# Substitutions in a minibinder against the G domain of MnmE

The starting design is a 67-residue helical minibinder that rests its second and third helices against loops and a strand of its target. That target is the TrmE-type G domain of the tRNA modification GTPase MnmE from Ruthia magnifica subsp. Calyptogena magnifica.

Target: GLNVVIAGKPNAGKSSLLNALTQESSAIVTDIAGTTRDVLKETICVNGMPLNIIDTAGLHDSDDKIEKEGIKRAHFEIERADVVLMVFDAQDDKPDFSILPKNIDDQPLLLIKNKVDLISGAVKKEMINNIVQLSISAKHSKGMELLRKELSDIAG

Starting design: DIEEIEELLARLEKKGSKARDYIFLMNKIDIFYYEVAGEPDPEEELEMIRALKDRAWDMMVSNGKRQ

Structure prediction before any mutation:
Amino acid sequence: GLNVVIAGKPNAGKSSLLNALTQESSAIVTDIAGTTRDVLKETICVNGMPLNIIDTAGLHDSDDKIEKEGIKRAHFEIERADVVLMVFDAQDDKPDFSILPKNIDDQPLLLIKNKVDLISGAVKKEMINNIVQLSISAKHSKGMELLRKELSDIAG
Amino acid sequence: DIEEIEELLARLEKKGSKARDYIFLMNKIDIFYYEVAGEPDPEEELEMIRALKDRAWDMMVSNGKRQ
Repeated sequence: GLNVVIAGKPNAGKSSLLNALTQESSAIVTDIAGTTRDVLKETICVNGMPLNIIDTAGLHDSDDKIEKEGIKRAHFEIERADVVLMVFDAQDDKPDFSILPKNIDDQPLLLIKNKVDLISGAVKKEMINNIVQLSISAKHSKGMELLRKELSDIAG
Repeated sequence: DIEEIEELLARLEKKGSKARDYIFLMNKIDIFYYEVAGEPDPEEELEMIRALKDRAWDMMVSNGKRQ
């Protein structure tokens, strides 16, 4: 299946995004070996396509206690991803790119502007240069069809 | 440092650069932000760093609209 990495700050709404994706699809539960507290891995089915969702928790949530192994593990998963969803809070205006490894140039990257309901923003798809940005509200399942379409297009 | 970032921004402005070039620069800016945040009395420098990221983001967005 397609390896999809969800990246972003802890409060960006990564959990709400994952929940919205799993609630609107038939999740395919496979034997996921080696699931750790540092990286969450789940397999779901979206529009008939199996997706392996990897959530990079906690990379930048701390002052000076960032685990070097957790950061390396998240970078490893991002570098191997078929697509990276960079999730940010619409109230922050811009993503936090510090979690990205240097070698992201080749992977598809989608910007996910989440929580647009808190700024009275519209659900929409935009092209920022050559990168897709989706404005959504994952908590309220608004704009999820835009995301599902983009993932289906990447898969083929 | 801030001067290096300003030079990189100026180069990207002249070239009509791709979004990925701006994202790479903003990755460096965001890493630098966290490094400075750990220093004593960082507020003035953090404000300057935030302004640099605002410039990089705005340039990325405006270049995309020209296409």

The binder's Ile23, Met26 and Trp57 gather around target Phe97, while its Arg20, Asn27 and Asp30 hydrogen-bond to the target's backbone. All structures and binding changes described here come from computation, with no laboratory measurement. Each candidate carries substitutions in the incumbent, the best design so far, and is compared with it.

## The central patch and its rim

Binder Trp57 lies against target Lys94, Pro95, Phe97 and Ile128, and binder Asn63 grazes target Asn129. True or false: W57Y+N63S strengthens predicted binding?

False; modelled binding gets weaker, and the starting design stays. Ser63 hydrogen-bonds to target Asn129, but Tyr57 keeps only target Lys94. The smaller ring probably covers too little nonpolar surface, though the two substitutions are not tested apart.

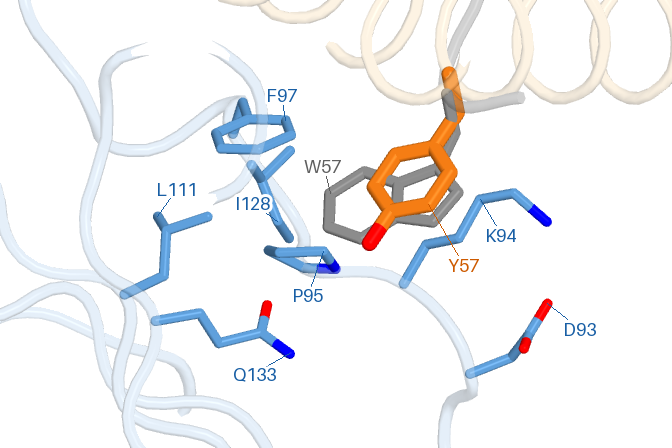
W57Y near target Lys94, Pro95, Phe97 and Ile128, with the old side chain gray, the new one orange and target residues blue. Here and below, any dashes link polar atoms that lie close in one sampled model; the text follows the consensus of the predictions, so the two can differ.

Binder Asp30 hydrogen-bonds to the backbone of target Phe97, touches Ser98 and sits near the like-charged Asp96. Binder Gly64 just reaches target Asn129. Is binding preserved in D30N+G64Q?

No, it is predicted to fall sharply, and the pair is dropped. The binder cannot be placed reliably, so contacts offer no explanation, and either substitution could be responsible.

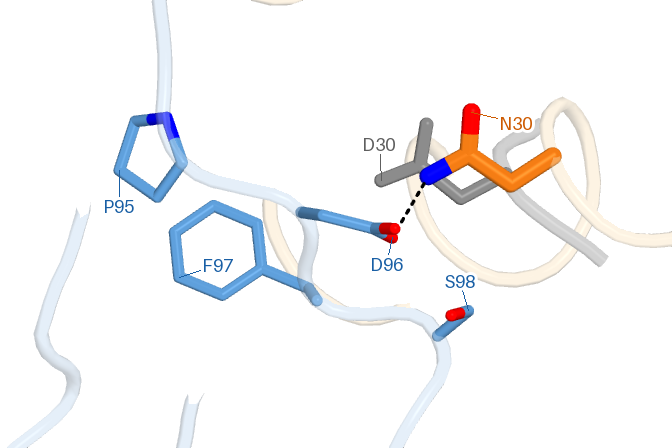
D30N beside target Asp96, Phe97 and Ser98.

Binder Glu7 has no stable contact with the target, while Ile31 leans on target Ser98. Is E7K+I31T positive, negative or null for affinity?

Null, most likely, according to the prediction, so neither is kept. Thr31 only brushes target Ser98, and contacts elsewhere come and go, suggesting that close packing here matters little.

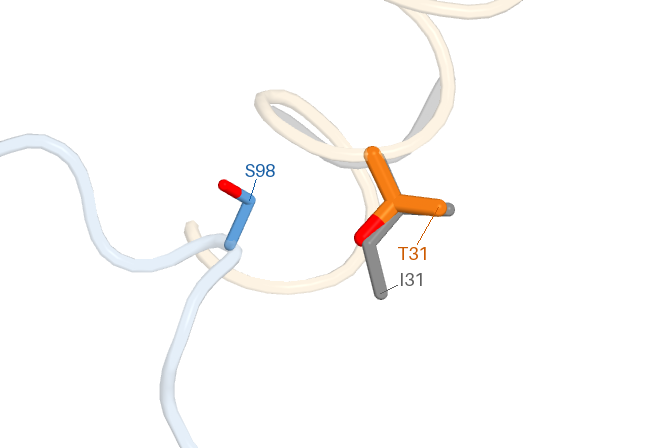
I31T next to target Ser98.

Binder Ala19 nestles against target Asn129 and Ile131, while Pro40, in a binder loop, makes no lasting contact. Is A19G+P40E a stronger binder than the incumbent?

No, it is predicted to be far weaker and is discarded. No dependable arrangement of the complex emerges. Glycine may loosen the helix, or losing proline may loosen the loop, but neither explanation is isolated.

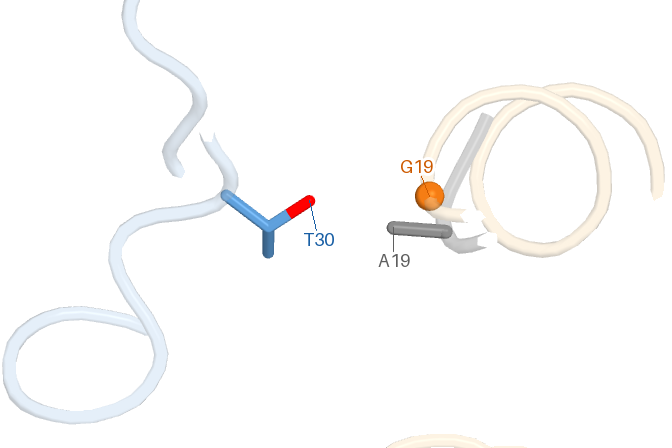
A19G, with the old binder laid onto the new pose and target Thr30 drawn.

## The middle of helix 2

Binder Ile23 rests on target Phe97. True or false: I23V strengthens predicted binding?

False; computed binding is essentially unchanged, and isoleucine stays. Val23 touches target Phe97 and Leu109, so a smaller branched hydrophobic residue appears to serve equally well.

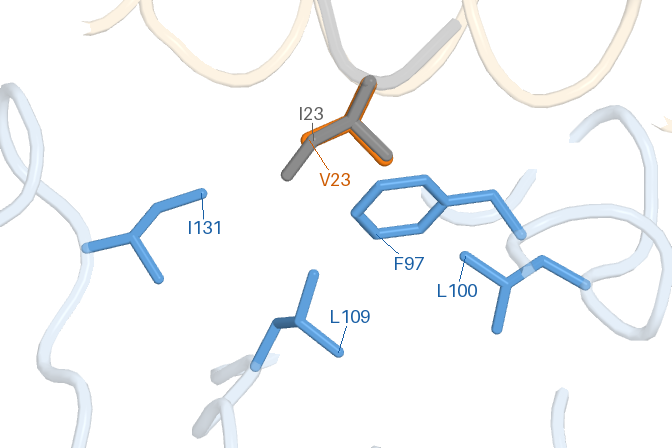
I23V among target Phe97, Leu100, Leu109 and Ile131.

Binder Asn27 hydrogen-bonds to the backbone of target Phe97 and Leu100. Is binding preserved in N27A?

Preserved and improved, in the prediction, and this candidate becomes the incumbent. Ala27 sits against target Phe97, and the binder's Ile23, Phe24 and Tyr34 gain contacts with target Leu109, Ile104 and His60, respectively. A small nonpolar side chain probably lets the helix settle better, whereas the amide's hydrogen bonds may not repay the cost of shedding water.

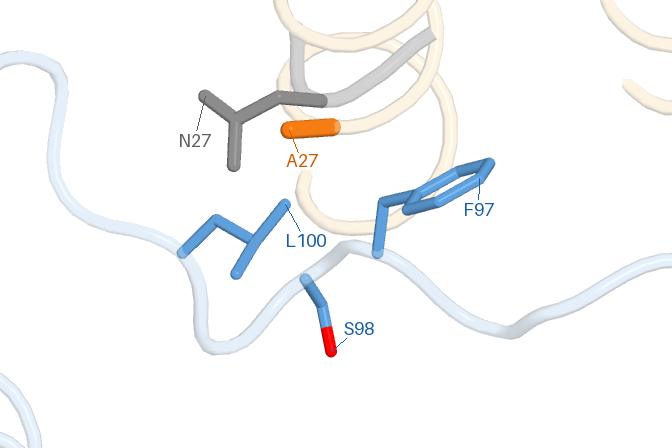
N27A beside target Phe97, Ser98 and Leu100.

Binder Phe24 now contacts target Lys102 and Ile104. Does F24L rate as positive, negative or null for affinity?

Most likely null, as modelled, and it is not adopted. Leu24 retains the contact with target Ile104, which suggests that an aromatic ring is unnecessary.

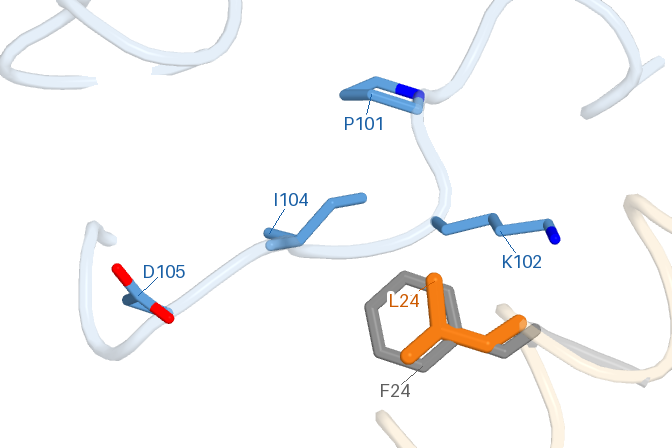
F24L near target Lys102 and Ile104.

With binder Phe24 still on target Lys102 and Ile104, and binder Ile31 on target Ser98, is F24L+I31V a stronger binder than the incumbent?

No, it is predicted to be equivalent, and the incumbent stands. Leu24 reaches target Ile104 and Val31 reaches target Ser98, so both smaller residues seem to supply enough contact.

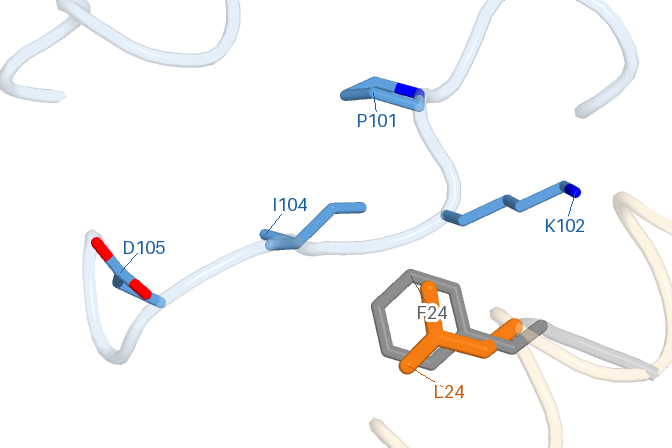
F24L, from F24L+I31V, with target Pro101, Lys102, Ile104 and Asp105.

## The ends and flanks of helix 2

Binder Ser17 skims target Asn129. Binder Arg20 hydrogen-bonds to the backbone of target Ile104 and Gln107 and lies against Asp105 and Ile131. True or false: S17A+R20K strengthens predicted binding?

False; modelled binding is about the same, and the pair is set aside. Ala17 remains marginal, while Lys20 bonds to the backbone of target Ile104, Asp105 and Gln107. One positively charged donor apparently replaces another.

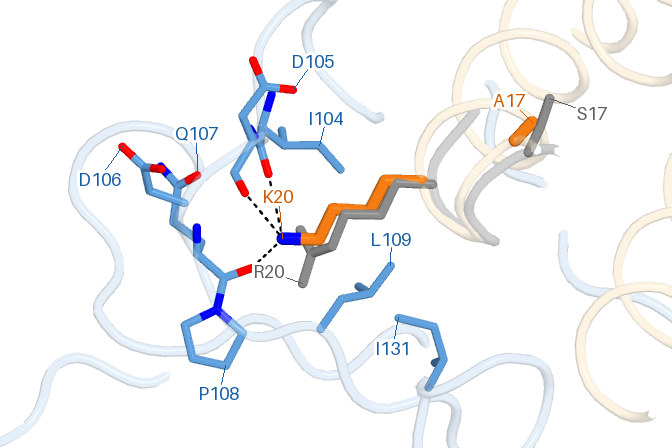
S17A+R20K, with target Ile104, Asp105, Gln107 and Ile131.

Binder Arg20 therefore still holds the backbone of target Ile104 and Gln107, and binder Phe24 still meets target Lys102 and Ile104. Is binding preserved in R20Q+F24L?

Preserved and slightly improved, by prediction, so both are carried forward. Gln20 hydrogen-bonds to target Asn130, and Leu24 keeps both of phenylalanine's partners. Binder Ala19 gains backbone hydrogen bonds to target Asn129 and Asn130. Since F24L alone is neutral, the small gain plausibly comes from glutamine or from the combination.

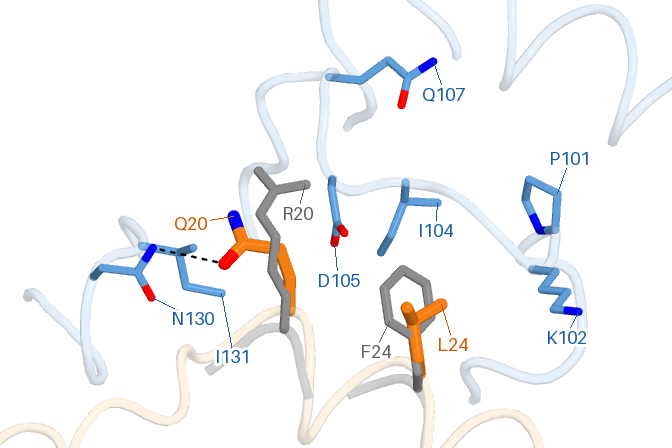
R20Q+F24L near target Lys102, Ile104, Gln107 and Asn130.

Binder Ile23 touches target Phe97 and Leu109. Binder Tyr34 lies across target Asp96 and Ser98, hydrogen-bonding to the former. Is I23V+Y34K positive, negative or null for affinity?

Slightly negative, most likely, as computed, and the incumbent remains. Val23 keeps both partners, and Lys34 forms a salt bridge with target Asp96 and a hydrogen bond to Ser98. Because I23V is neutral in the starting design, suspicion falls on Y34K: a flexible charged side chain may not make up for the ring's packing.

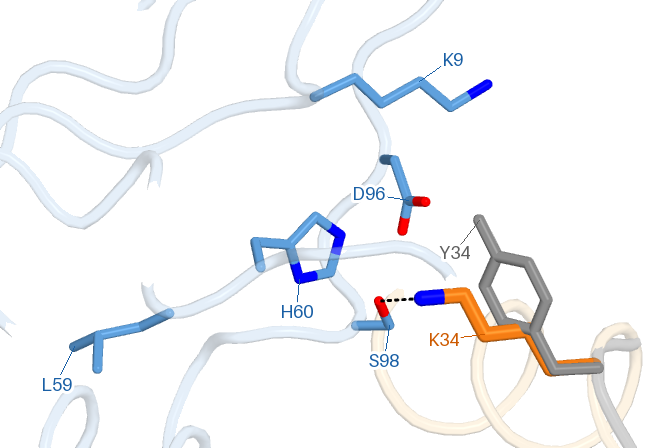
Y34K near target His60, Asp96 and Ser98.

Binder Gln20 hydrogen-bonds to target Asn130, while binder Ser62 has no regular target partner. Is Q20K+S62E a stronger binder than the incumbent?

Yes, it is predicted to be stronger and takes over. Lys20 lies along target Ile104 and Asp105 and bonds to their backbone, while Glu62 makes no consistent contact. Binder Ile23 gains target Ile131 and binder Asn63 bonds to target Asn129, though Ala19 loses its backbone bonds. Lysine probably suits this acidic loop, but it brought no gain over arginine in S17A+R20K, so the binder's Leu24 or Glu62 may contribute.

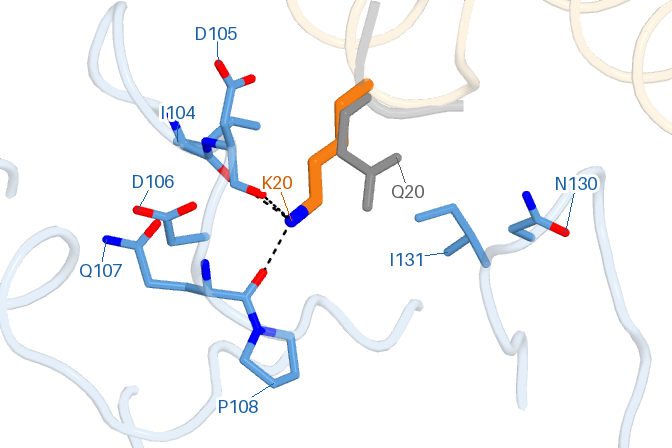
Q20K beside target Ile104, Asp105, Asp106 and Asn130.

Neither Ser17 nor Tyr22 of the binder is in steady contact with the target. True or false: S17A+Y22F strengthens predicted binding?

False; expected binding hardly changes, and neither is retained. Ala17 and Phe22 also stay out of contact, which probably explains why the hydroxyl groups are not missed.

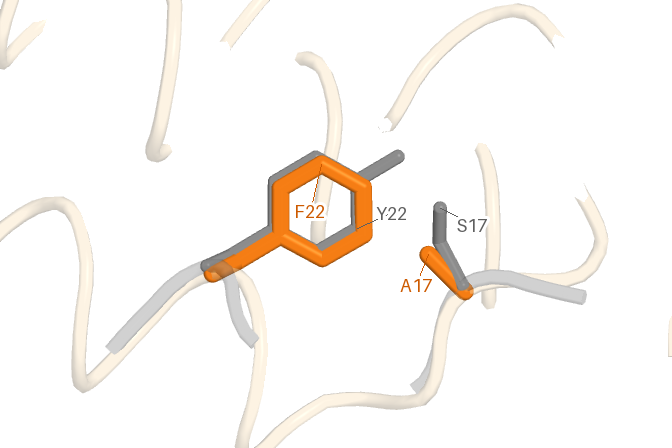
S17A+Y22F, with no target residue close enough to draw.

Binder Ile31 still rests against target Ser98. Is binding preserved with I31V alone?

Yes, it is essentially preserved in the prediction, and the incumbent is kept. Val31 maintains the contact with target Ser98, again suggesting a tolerant position.

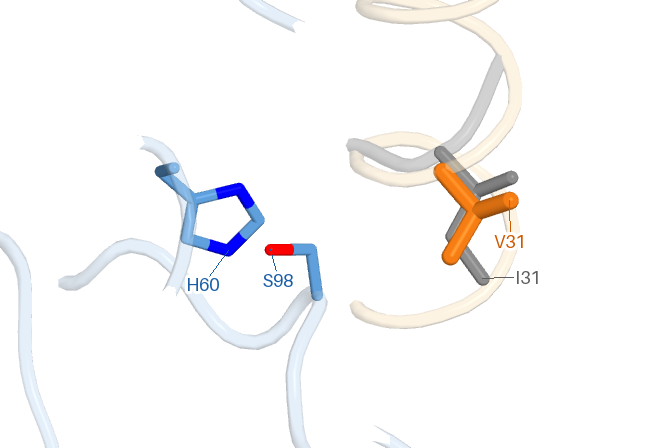
I31V near target His60 and Ser98.

## The whole interface

The best design overall carries R20K+F24L+N27A+S62E relative to the start. Its predicted binding is far better, and its interface is modelled with confidence.

Final design: DIEEIEELLARLEKKGSKAKDYILLMAKIDIFYYEVAGEPDPEEELEMIRALKDRAWDMMVENGKRQ

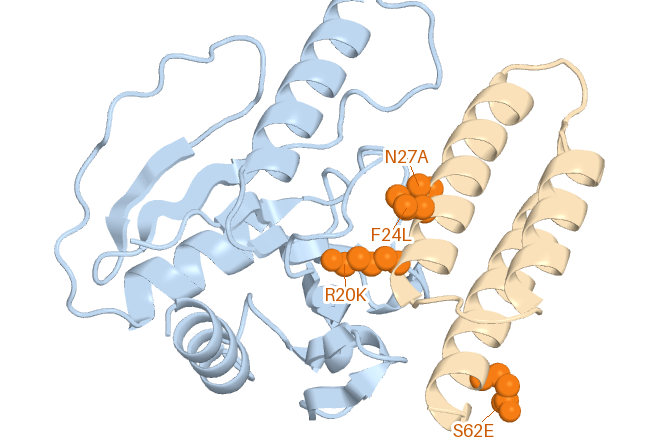
The final complex, with the target pale blue, the binder pale orange and side chains that differ from the start as orange spheres.

The predictions favor a nonpolar cluster around target Phe97: isoleucine or valine at binder position 23, alanine at 27 and tryptophan at 57, alongside the untested Met26. N27A is the only substitution that improves predicted binding by itself.

At the rim, they favor a hydrogen-bond donor at binder position 20, with lysine reaching the backbone of target Ile104 and Asp105 in the best design. Leucine or phenylalanine suits binder position 24, tyrosine seems slightly preferable to lysine at 34, and 31 accepts isoleucine, valine or threonine. The binder's Lys53 and Asp54 engage target Pro95 and Lys94 but are never varied.

The predictions argue for keeping binder Ala19, Asp30, Pro40 and Gly64, since the pairs that replace them fare worst, and against shrinking Trp57. Each of these cautions rests on paired substitutions, so individual blame remains uncertain.